Side-chain replacements in a minibinder against a bacterial host attachment protein

The target was a bacterial host attachment protein, possibly a single domain of it.

Target sequence: MKKEAGLWIDHRKAVIVIVTDKGEETKEITSNVEKRVRFSGGSHSVSADGRQQATAEDQRDRKYANHLNRYYDEVVAYIHDAETVQIFGPGEAKGELEKRLGRKNFAGHVDVIETVDKMTDRQIAAKVRLRFKDE

Starting minibinder, 77 residues: PGPEETLERALGRLPPERRELETQWARNALKRGNFRVFRSVLRSIARLAGSPELARVARPEVAEALFEEMRAELAAQ

A model of the two together, with the target as the first chain:
């Protein structure tokens, strides 16, 4: 079955449009990843064991990366059987998703990866429909 | 230069990480016998490399011949 996908993605959400012979559907996947970037003027009482502080920061970074990867895996599972995928987004998530697809042995092709600050669902759908008819 | 040489030249214009990804996707499409995906890879490489020569190779009639030739080469290994 011919299946084409396109999505806009950042670290907070992915808006996915899928087009098949049966029609078009839109899916939104929300990341539960909250990046804690705190700039605090309060005192942080770091114990005499500075090793403890570095370990805590490493664990937070690992948790963040794990949550991002779970989010990307959810997106990959949704588009896994698409023949082509177009990926749009303002930042790093689009490239990170593309790499994740490669690691998962994606059988199709990412034929567009493009920096776009904002996209409406309608704009995404238009690009996917154009690609679907071109094939 | 023939279609396969045109493809190799266009790939050589890409940054190494992009070249590796596109090569892997083309190889996967050849192994799976998926012409539509193979042609999509050719069109993407042509756009990224700025190769009007490869864009002409990516037209269906030329791309199909290249696809079959490269699949035959792969099977002979």
């Amino acid at each position: 079955m011919k299946k084409e996908a396109g999505l806009w993605i950042d670290h907070r959400k992915a808006v996915i449009v899928i087009v098949t012979d049966k029609g078009e559907e839109t899916k939104e996947i929300t990341s539960n990843v909250e990046k804690r970037v705190r700039f605090s003027g309060g005192s942080h009482s770091v114990s005499a064991d500075g090793r403890q502080q570095a370990t805590a920061e490493d664990q937070r970074d690992r948790k963040y990366a794990n949550h991002l990867n779970r989010y990307y895996d959810e997106v990959v599972a949704y588009i896994h059987d698409a023949e082509t995928v177009q990926i749009f987004g303002p930042g790093e998530a689009k490239g990170e998703l593309e790499k994740r697809l490669g690691r998962k042995n994606f059988a199709g092709h990412v034929d567009v990866i493009e920096t776009v600050d904002k996209m409406t669902d309608r704009q995404i759908a238009a690009k996917v429909r154009l690609r679907f008819k071109d094939e | 230069p023939g279609p396969e040489e045109t493809l190799e030249r266009a790939l050589g214009r890409l940054p190494p990480e992009r070249r590796e990804l596109e090569t892997q996707w083309a190889r996967n499409a050849l192994k799976r016998g998926n012409f539509r995906v193979f042609r999509s890879v050719l069109r993407s490489i042509a756009r990224l490399a700025g190769s009007p020569e490869l864009a002409r190779v990516a037209r269906p009639e030329v791309a199909e011949a290249l696809f079959e030739e490269m699949r035959a080469e792969l099977a002979a290994q």

The site centred on the target loop from Ala107 to Asp111, bordered by charged residues that included Glu83, Glu98, Arg131, Asp134 and Glu135. The binder faced it with helices 2 and 3. Every structure and every effect on binding described here came from a computer model's assessment of the interface, and none was measured. Each design was made from the best one so far, called the parent, and compared with it.

1. Introducing R18P/R36E into the binder decreased its predicted affinity. In the parent, Arg18 on helix 2 formed a salt bridge with target Glu98, and Arg36 on helix 3 paired with target Glu4, Glu83 and Glu135 while lying against the like-charged Lys2. The variant could not be placed reliably. Proline can disrupt a helix, and glutamate would face an acidic cluster, so either replacement could have been responsible. Neither was kept.

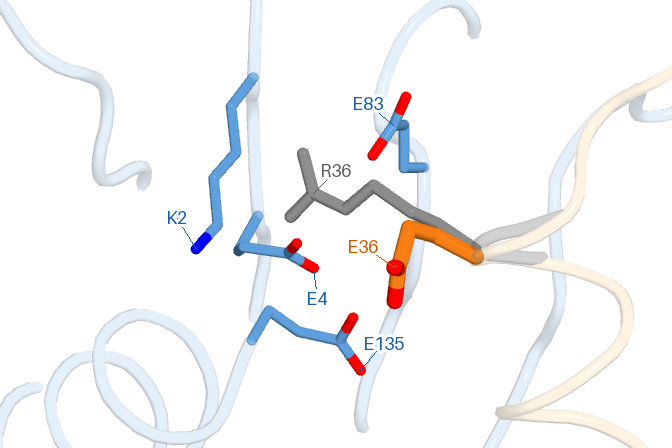
R36E overlaid on the parent's pose near target Lys2, Glu4, Glu83 and Glu135, with the old side chain gray, the new one orange and target residues blue. Only one of the repeated predictions is pictured each time, with dashes for its possible hydrogen bonds; the description keeps to bonds found in a majority of the models.

2. The predicted effect of R43K/R59K on binding was neutral. Binder Arg43, on helix 3, had formed a salt bridge with target Asp134 close to Arg131, while Arg59, in a binder loop, had no consistent partner. Lysine preserved both charges, which may explain the tolerance, although the new binding geometry was uncertain. The parent stayed.

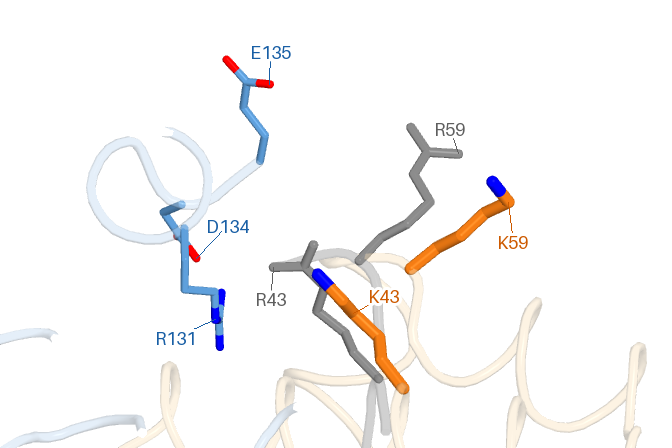
R43K/R59K, with target Arg131, Asp134 and Glu135.

3. S40E amounted to a predicted setback. Binder Ser40, on helix 3, had rested against target His109 and hydrogen-bonded to both it and Arg131. The new contacts could not be assigned, but glutamate was probably too long for this space, and its charge ill suited to the target's acidic residues nearby. Serine was retained.

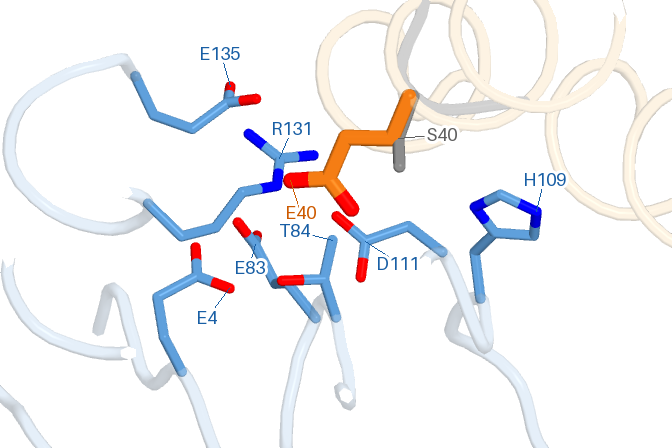
S40E overlaid on the parent's pose, with target Glu4, Glu83, Thr84, His109, Asp111, Arg131 and Glu135.

4. With S44T, binding was expected to increase relative to the parent. Binder Ser44, on helix 3, had only grazed target His109 and Asp111. Threonine settled against His109 and hydrogen-bonded to the Asp111 backbone. Its extra methyl group plausibly filled a small gap and helped orient the hydroxyl. This design became the parent.

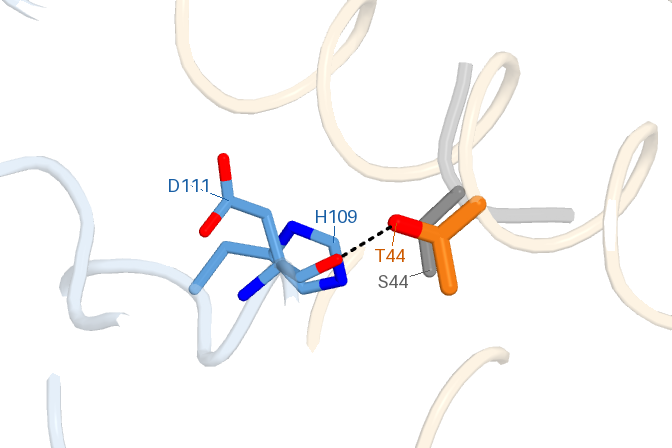
S44T, with target His109 and Asp111.

5. The prediction flagged V37T as a possible affinity loss. In the parent, Val37 on helix 3 lay against target Glu83 and Gly108. Threonine has nearly the same shape but trades a methyl for a hydroxyl, so the cost may have come from burying a polar group without a partner. No dependable arrangement emerged to confirm this, and valine stayed.

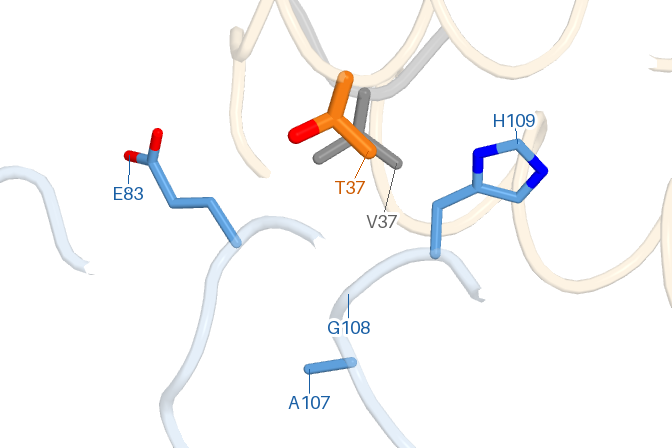
V37T, with target Glu83, Ala107, Gly108 and His109.

6. Introducing V41I sharply decreased the binder's predicted affinity. Binder Val41, on helix 3, had sat against target His109, and with isoleucine the docking became uncertain. Because isoleucine is also hydrophobic and only a methylene larger, the result suggested a fit with little room to spare. The replacement was dropped.

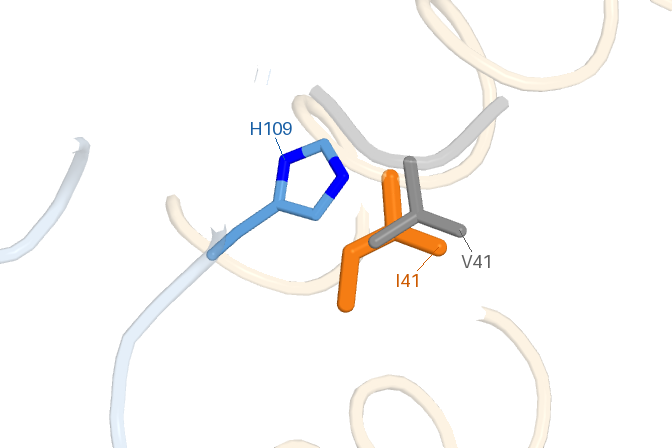
V41I, with target His109.

7. The modelled effect of R18F on binding was strongly detrimental. It removed the charge through which binder Arg18 had paired with target Glu98, and the complex was no longer well defined. An aromatic ring is a poor partner for a carboxylate, and this single replacement suggested that the salt bridge mattered. Arginine was kept.

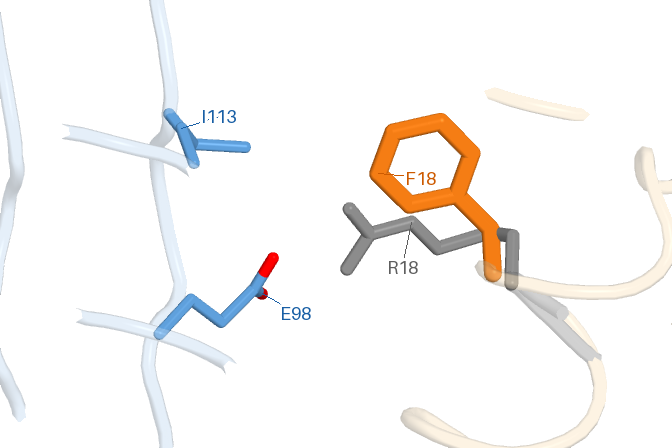
R18F overlaid on the parent's pose, with target Glu98 and Ile113.

8. W25L/R32V came out as a large computed setback. On binder helix 2, Trp25 had covered target Glu98, His109 and Val110, while Arg32 had leaned on target Ala107. The shorter side chains probably could not reach as far, but their placement was unresolved and their separate effects unknown. The parent was unchanged.

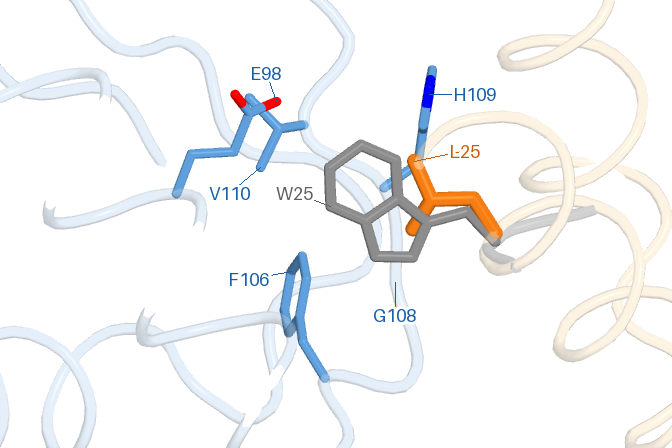
W25L overlaid on the parent's pose, with target Glu98, Phe106, Gly108, His109 and Val110.

9. With V41K, binding was expected to fall far below that of the parent. A long, charged side chain replaced the compact valine that had met target His109, and the model found no convincing fit. Crowding, as suspected for isoleucine, may have been compounded by the cost of burying a charge. Valine remained.

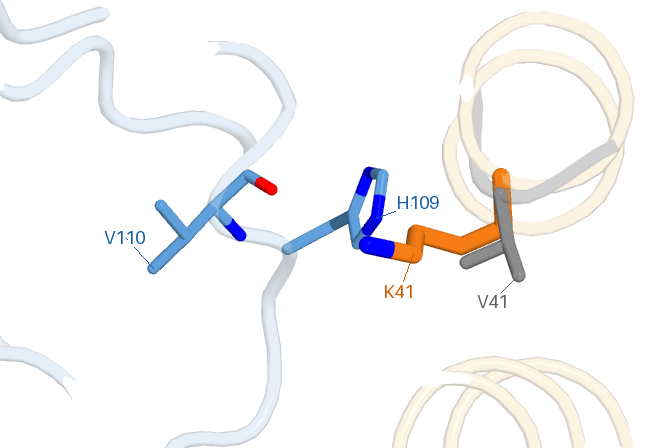
V41K overlaid on the parent's pose, with target His109 and Val110.

10. E8L was flagged as possibly making no difference to predicted affinity. Neither glutamate nor leucine at this helix 1 position engaged the target consistently. Elsewhere, binder Leu21 came against target Glu98, binder Gln24 hydrogen-bonded to the backbone of target Gly102, and binder Arg36 approached the target's like-charged Lys2. These shifts brought no clear net benefit, and E8L was not carried forward.

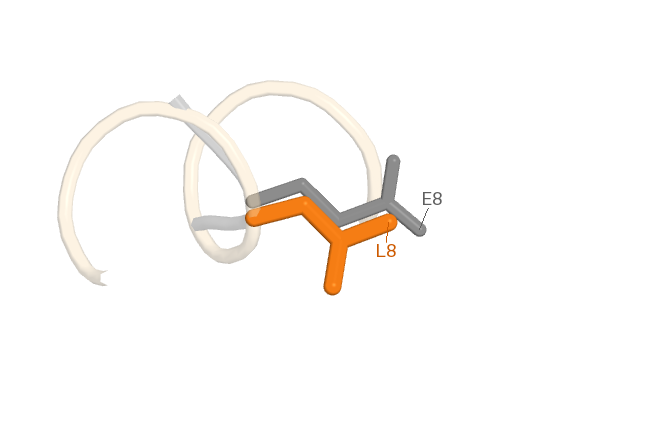
E8L, with no target residue close enough to be drawn.

11. Introducing V41H greatly decreased predicted affinity. Where valine had touched target His109, the binder now carried a bulkier, polar ring whose contacts could not be established. Isoleucine, lysine and histidine differ widely in chemistry but are all larger than valine, making limited space the simplest shared explanation. The parent stood.

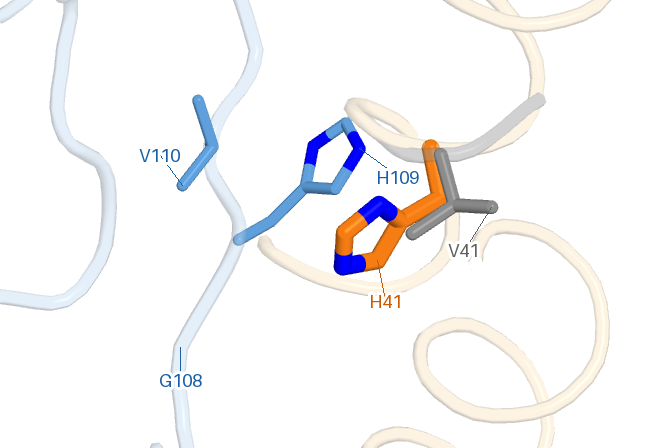
V41H overlaid on the parent's pose, with target Gly108, His109 and Val110.

12. The computed effect of S40T on binding was severely detrimental. In this parent, Ser40 lay against target His109 and hydrogen-bonded to it. Threonine kept the hydroxyl, yet gave no trustworthy binding mode, perhaps because its methyl crowded the site. The replacement favored at binder position 44 thus did not transfer to a position one helical turn away, and it was discarded.

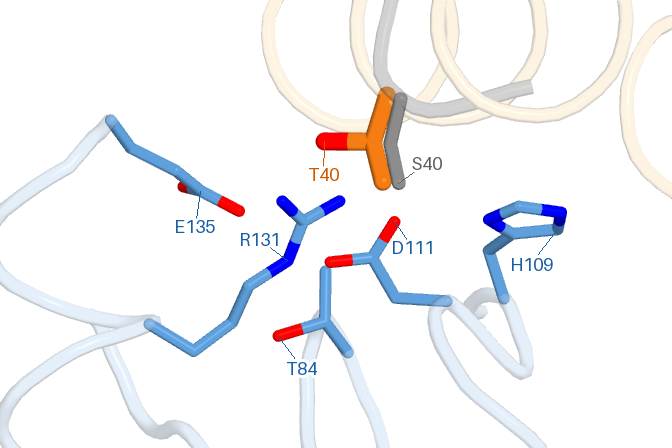
S40T, with target Thr84, His109, Asp111, Arg131 and Glu135.

13. S40N was a major predicted setback. Asparagine can form hydrogen bonds, but its amide is larger and reaches farther than the serine hydroxyl that had bonded to target His109. Although the variant's geometry was unclear, its agreement with glutamate and threonine suggested that only a very small side chain suited this position. Ser40 stayed in the binder.

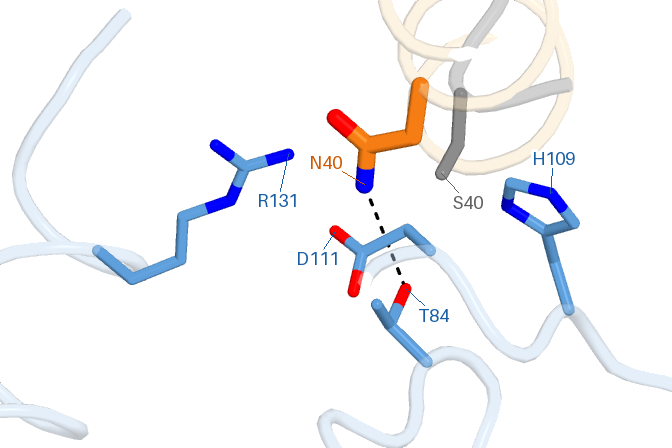
S40N, with target Thr84, His109, Asp111 and Arg131.

14. With W25T, binding was expected to drop steeply relative to the parent. Binder Trp25 had spread across target Glu98, His109 and Val110, and without it the model could not settle on an orientation. Threonine probably left much of that surface uncovered, and its branched side chain is also less suited to a helix. It was not adopted.

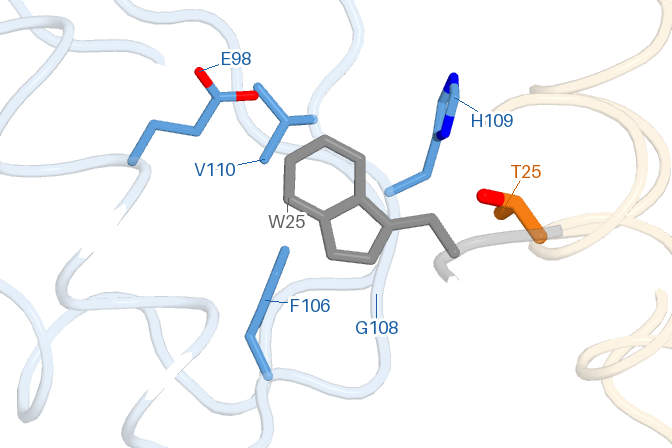
W25T, with target Glu98, Phe106, Gly108, His109 and Val110.

15. The prediction flagged Q24D as a possible large loss of affinity. Gln24, on helix 2, had no persistent target contact in the parent, and the variant's position was indeterminate, so the contacts did not explain the result. Aspartate may have weakened the helix or added an unfavorable charge near the interface. Glutamine was retained.

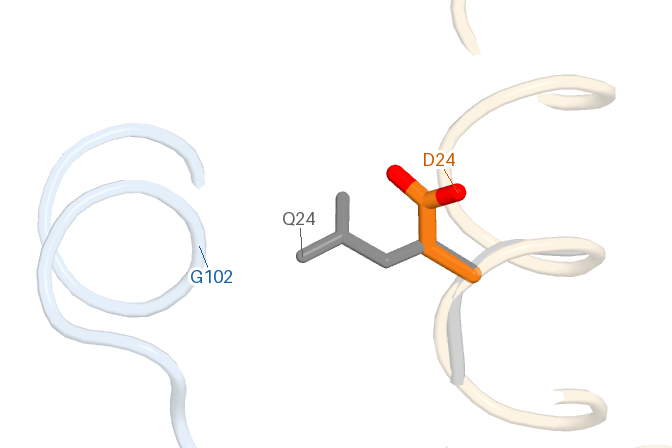
Q24D overlaid on the parent's pose, with target Gly102.

16. Introducing L48E/E64R increased the binder's predicted affinity. Neither position, on helices 3 and 5 respectively, held a lasting target contact before or after. Elsewhere, binder Leu21 met target Glu98, binder Gln24 hydrogen-bonded to the backbone of target Gly102, and binder Asn28 hydrogen-bonded to target Asn105. The Leu21 and Gln24 contacts had also appeared in the neutral design 10, so they were unlikely to be the whole explanation. The benefit seemed indirect and could not be assigned to either replacement. Both joined S44T in the new parent.

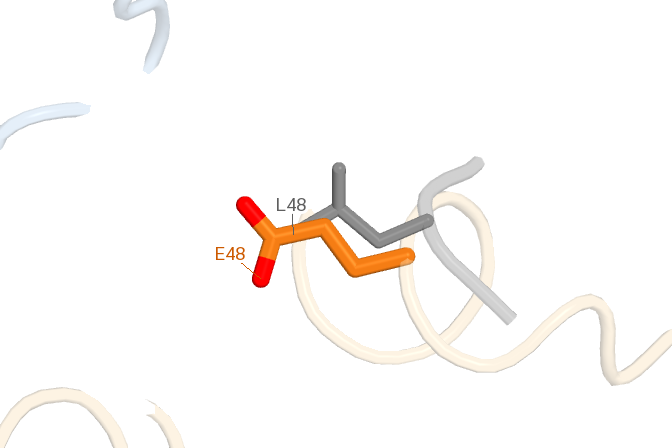
L48E, with no target residue near enough to be shown.

17. The predicted effect of W25Y on binding was strongly favorable. Binder Trp25 had rested on target Glu98, His109 and Val110. Tyrosine preserved the packing against His109 and Val110 and formed a hydrogen bond with Glu98. Binder Ser40 also regained its hydrogen bond to target Arg131, and binder Glu22 no longer sat near the like-charged target Glu98, while the Leu21 and Gln24 contacts from design 16 disappeared. Tyrosine probably suited the site because it offered both a flat ring, which leucine and threonine lacked, and a hydroxyl able to reach the carboxylate. It was kept.

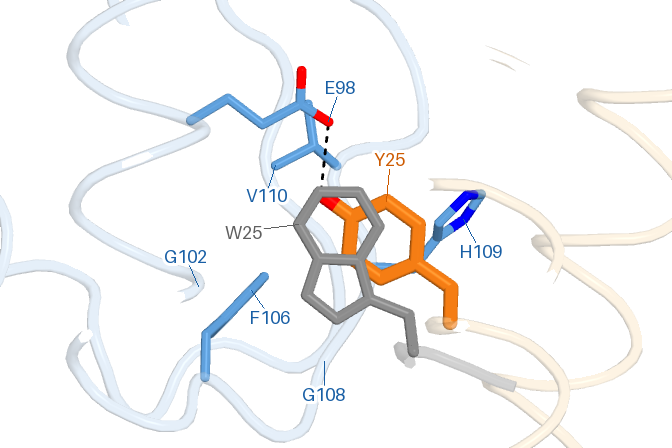
W25Y, with target Glu98, Gly102, Phe106, Gly108, His109 and Val110.

Design 17 was the best overall, carrying W25Y/S44T/L48E/E64R. It was predicted to bind far better than the starting binder, and its interface was modelled with confidence.

Final sequence: PGPEETLERALGRLPPERRELETQYARNALKRGNFRVFRSVLRTIAREAGSPELARVARPEVARALFEEMRAELAAQ

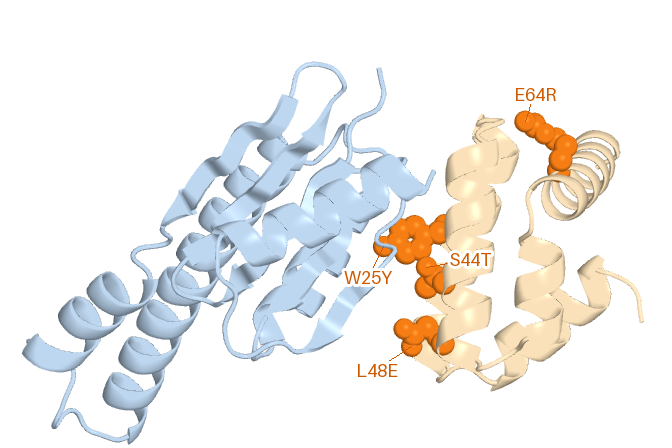
The whole final complex, with the target pale blue, the binder pale orange and the side chains that differ from the start as orange spheres.

Taken together, the predictions favored a binder that fitted closely around target His109. On binder helix 3, this meant a small hydrogen-bonding serine at 40, compact nonpolar valines at 37 and 41, and a threonine at 44 that reached both His109 and the backbone of target Asp111. On helix 2, they favored an aromatic ring at 25, preferably tyrosine with its hydrogen bond to target Glu98. Binder Glu22 also hydrogen-bonded to His109, though it was never varied.

Around this core, the favored design met the target's acidic residues with positive charge: binder Arg18 paired with Glu98, Arg36 with Glu83 and Glu135, and Arg43 with Asp134. The evidence was clearest for Arg18, and lysine appeared tolerable at 43. Binder Arg32 against target Ala107 and binder Arg47 at the backbone of target Asp111 completed the interface, though neither was tested alone, and L48E/E64R was favored only as a pair outside it. The predictions argued against enlarging binder positions 40 or 41, making 37 polar, removing the ring at 25 or the charge at 18, and placing aspartate at 24.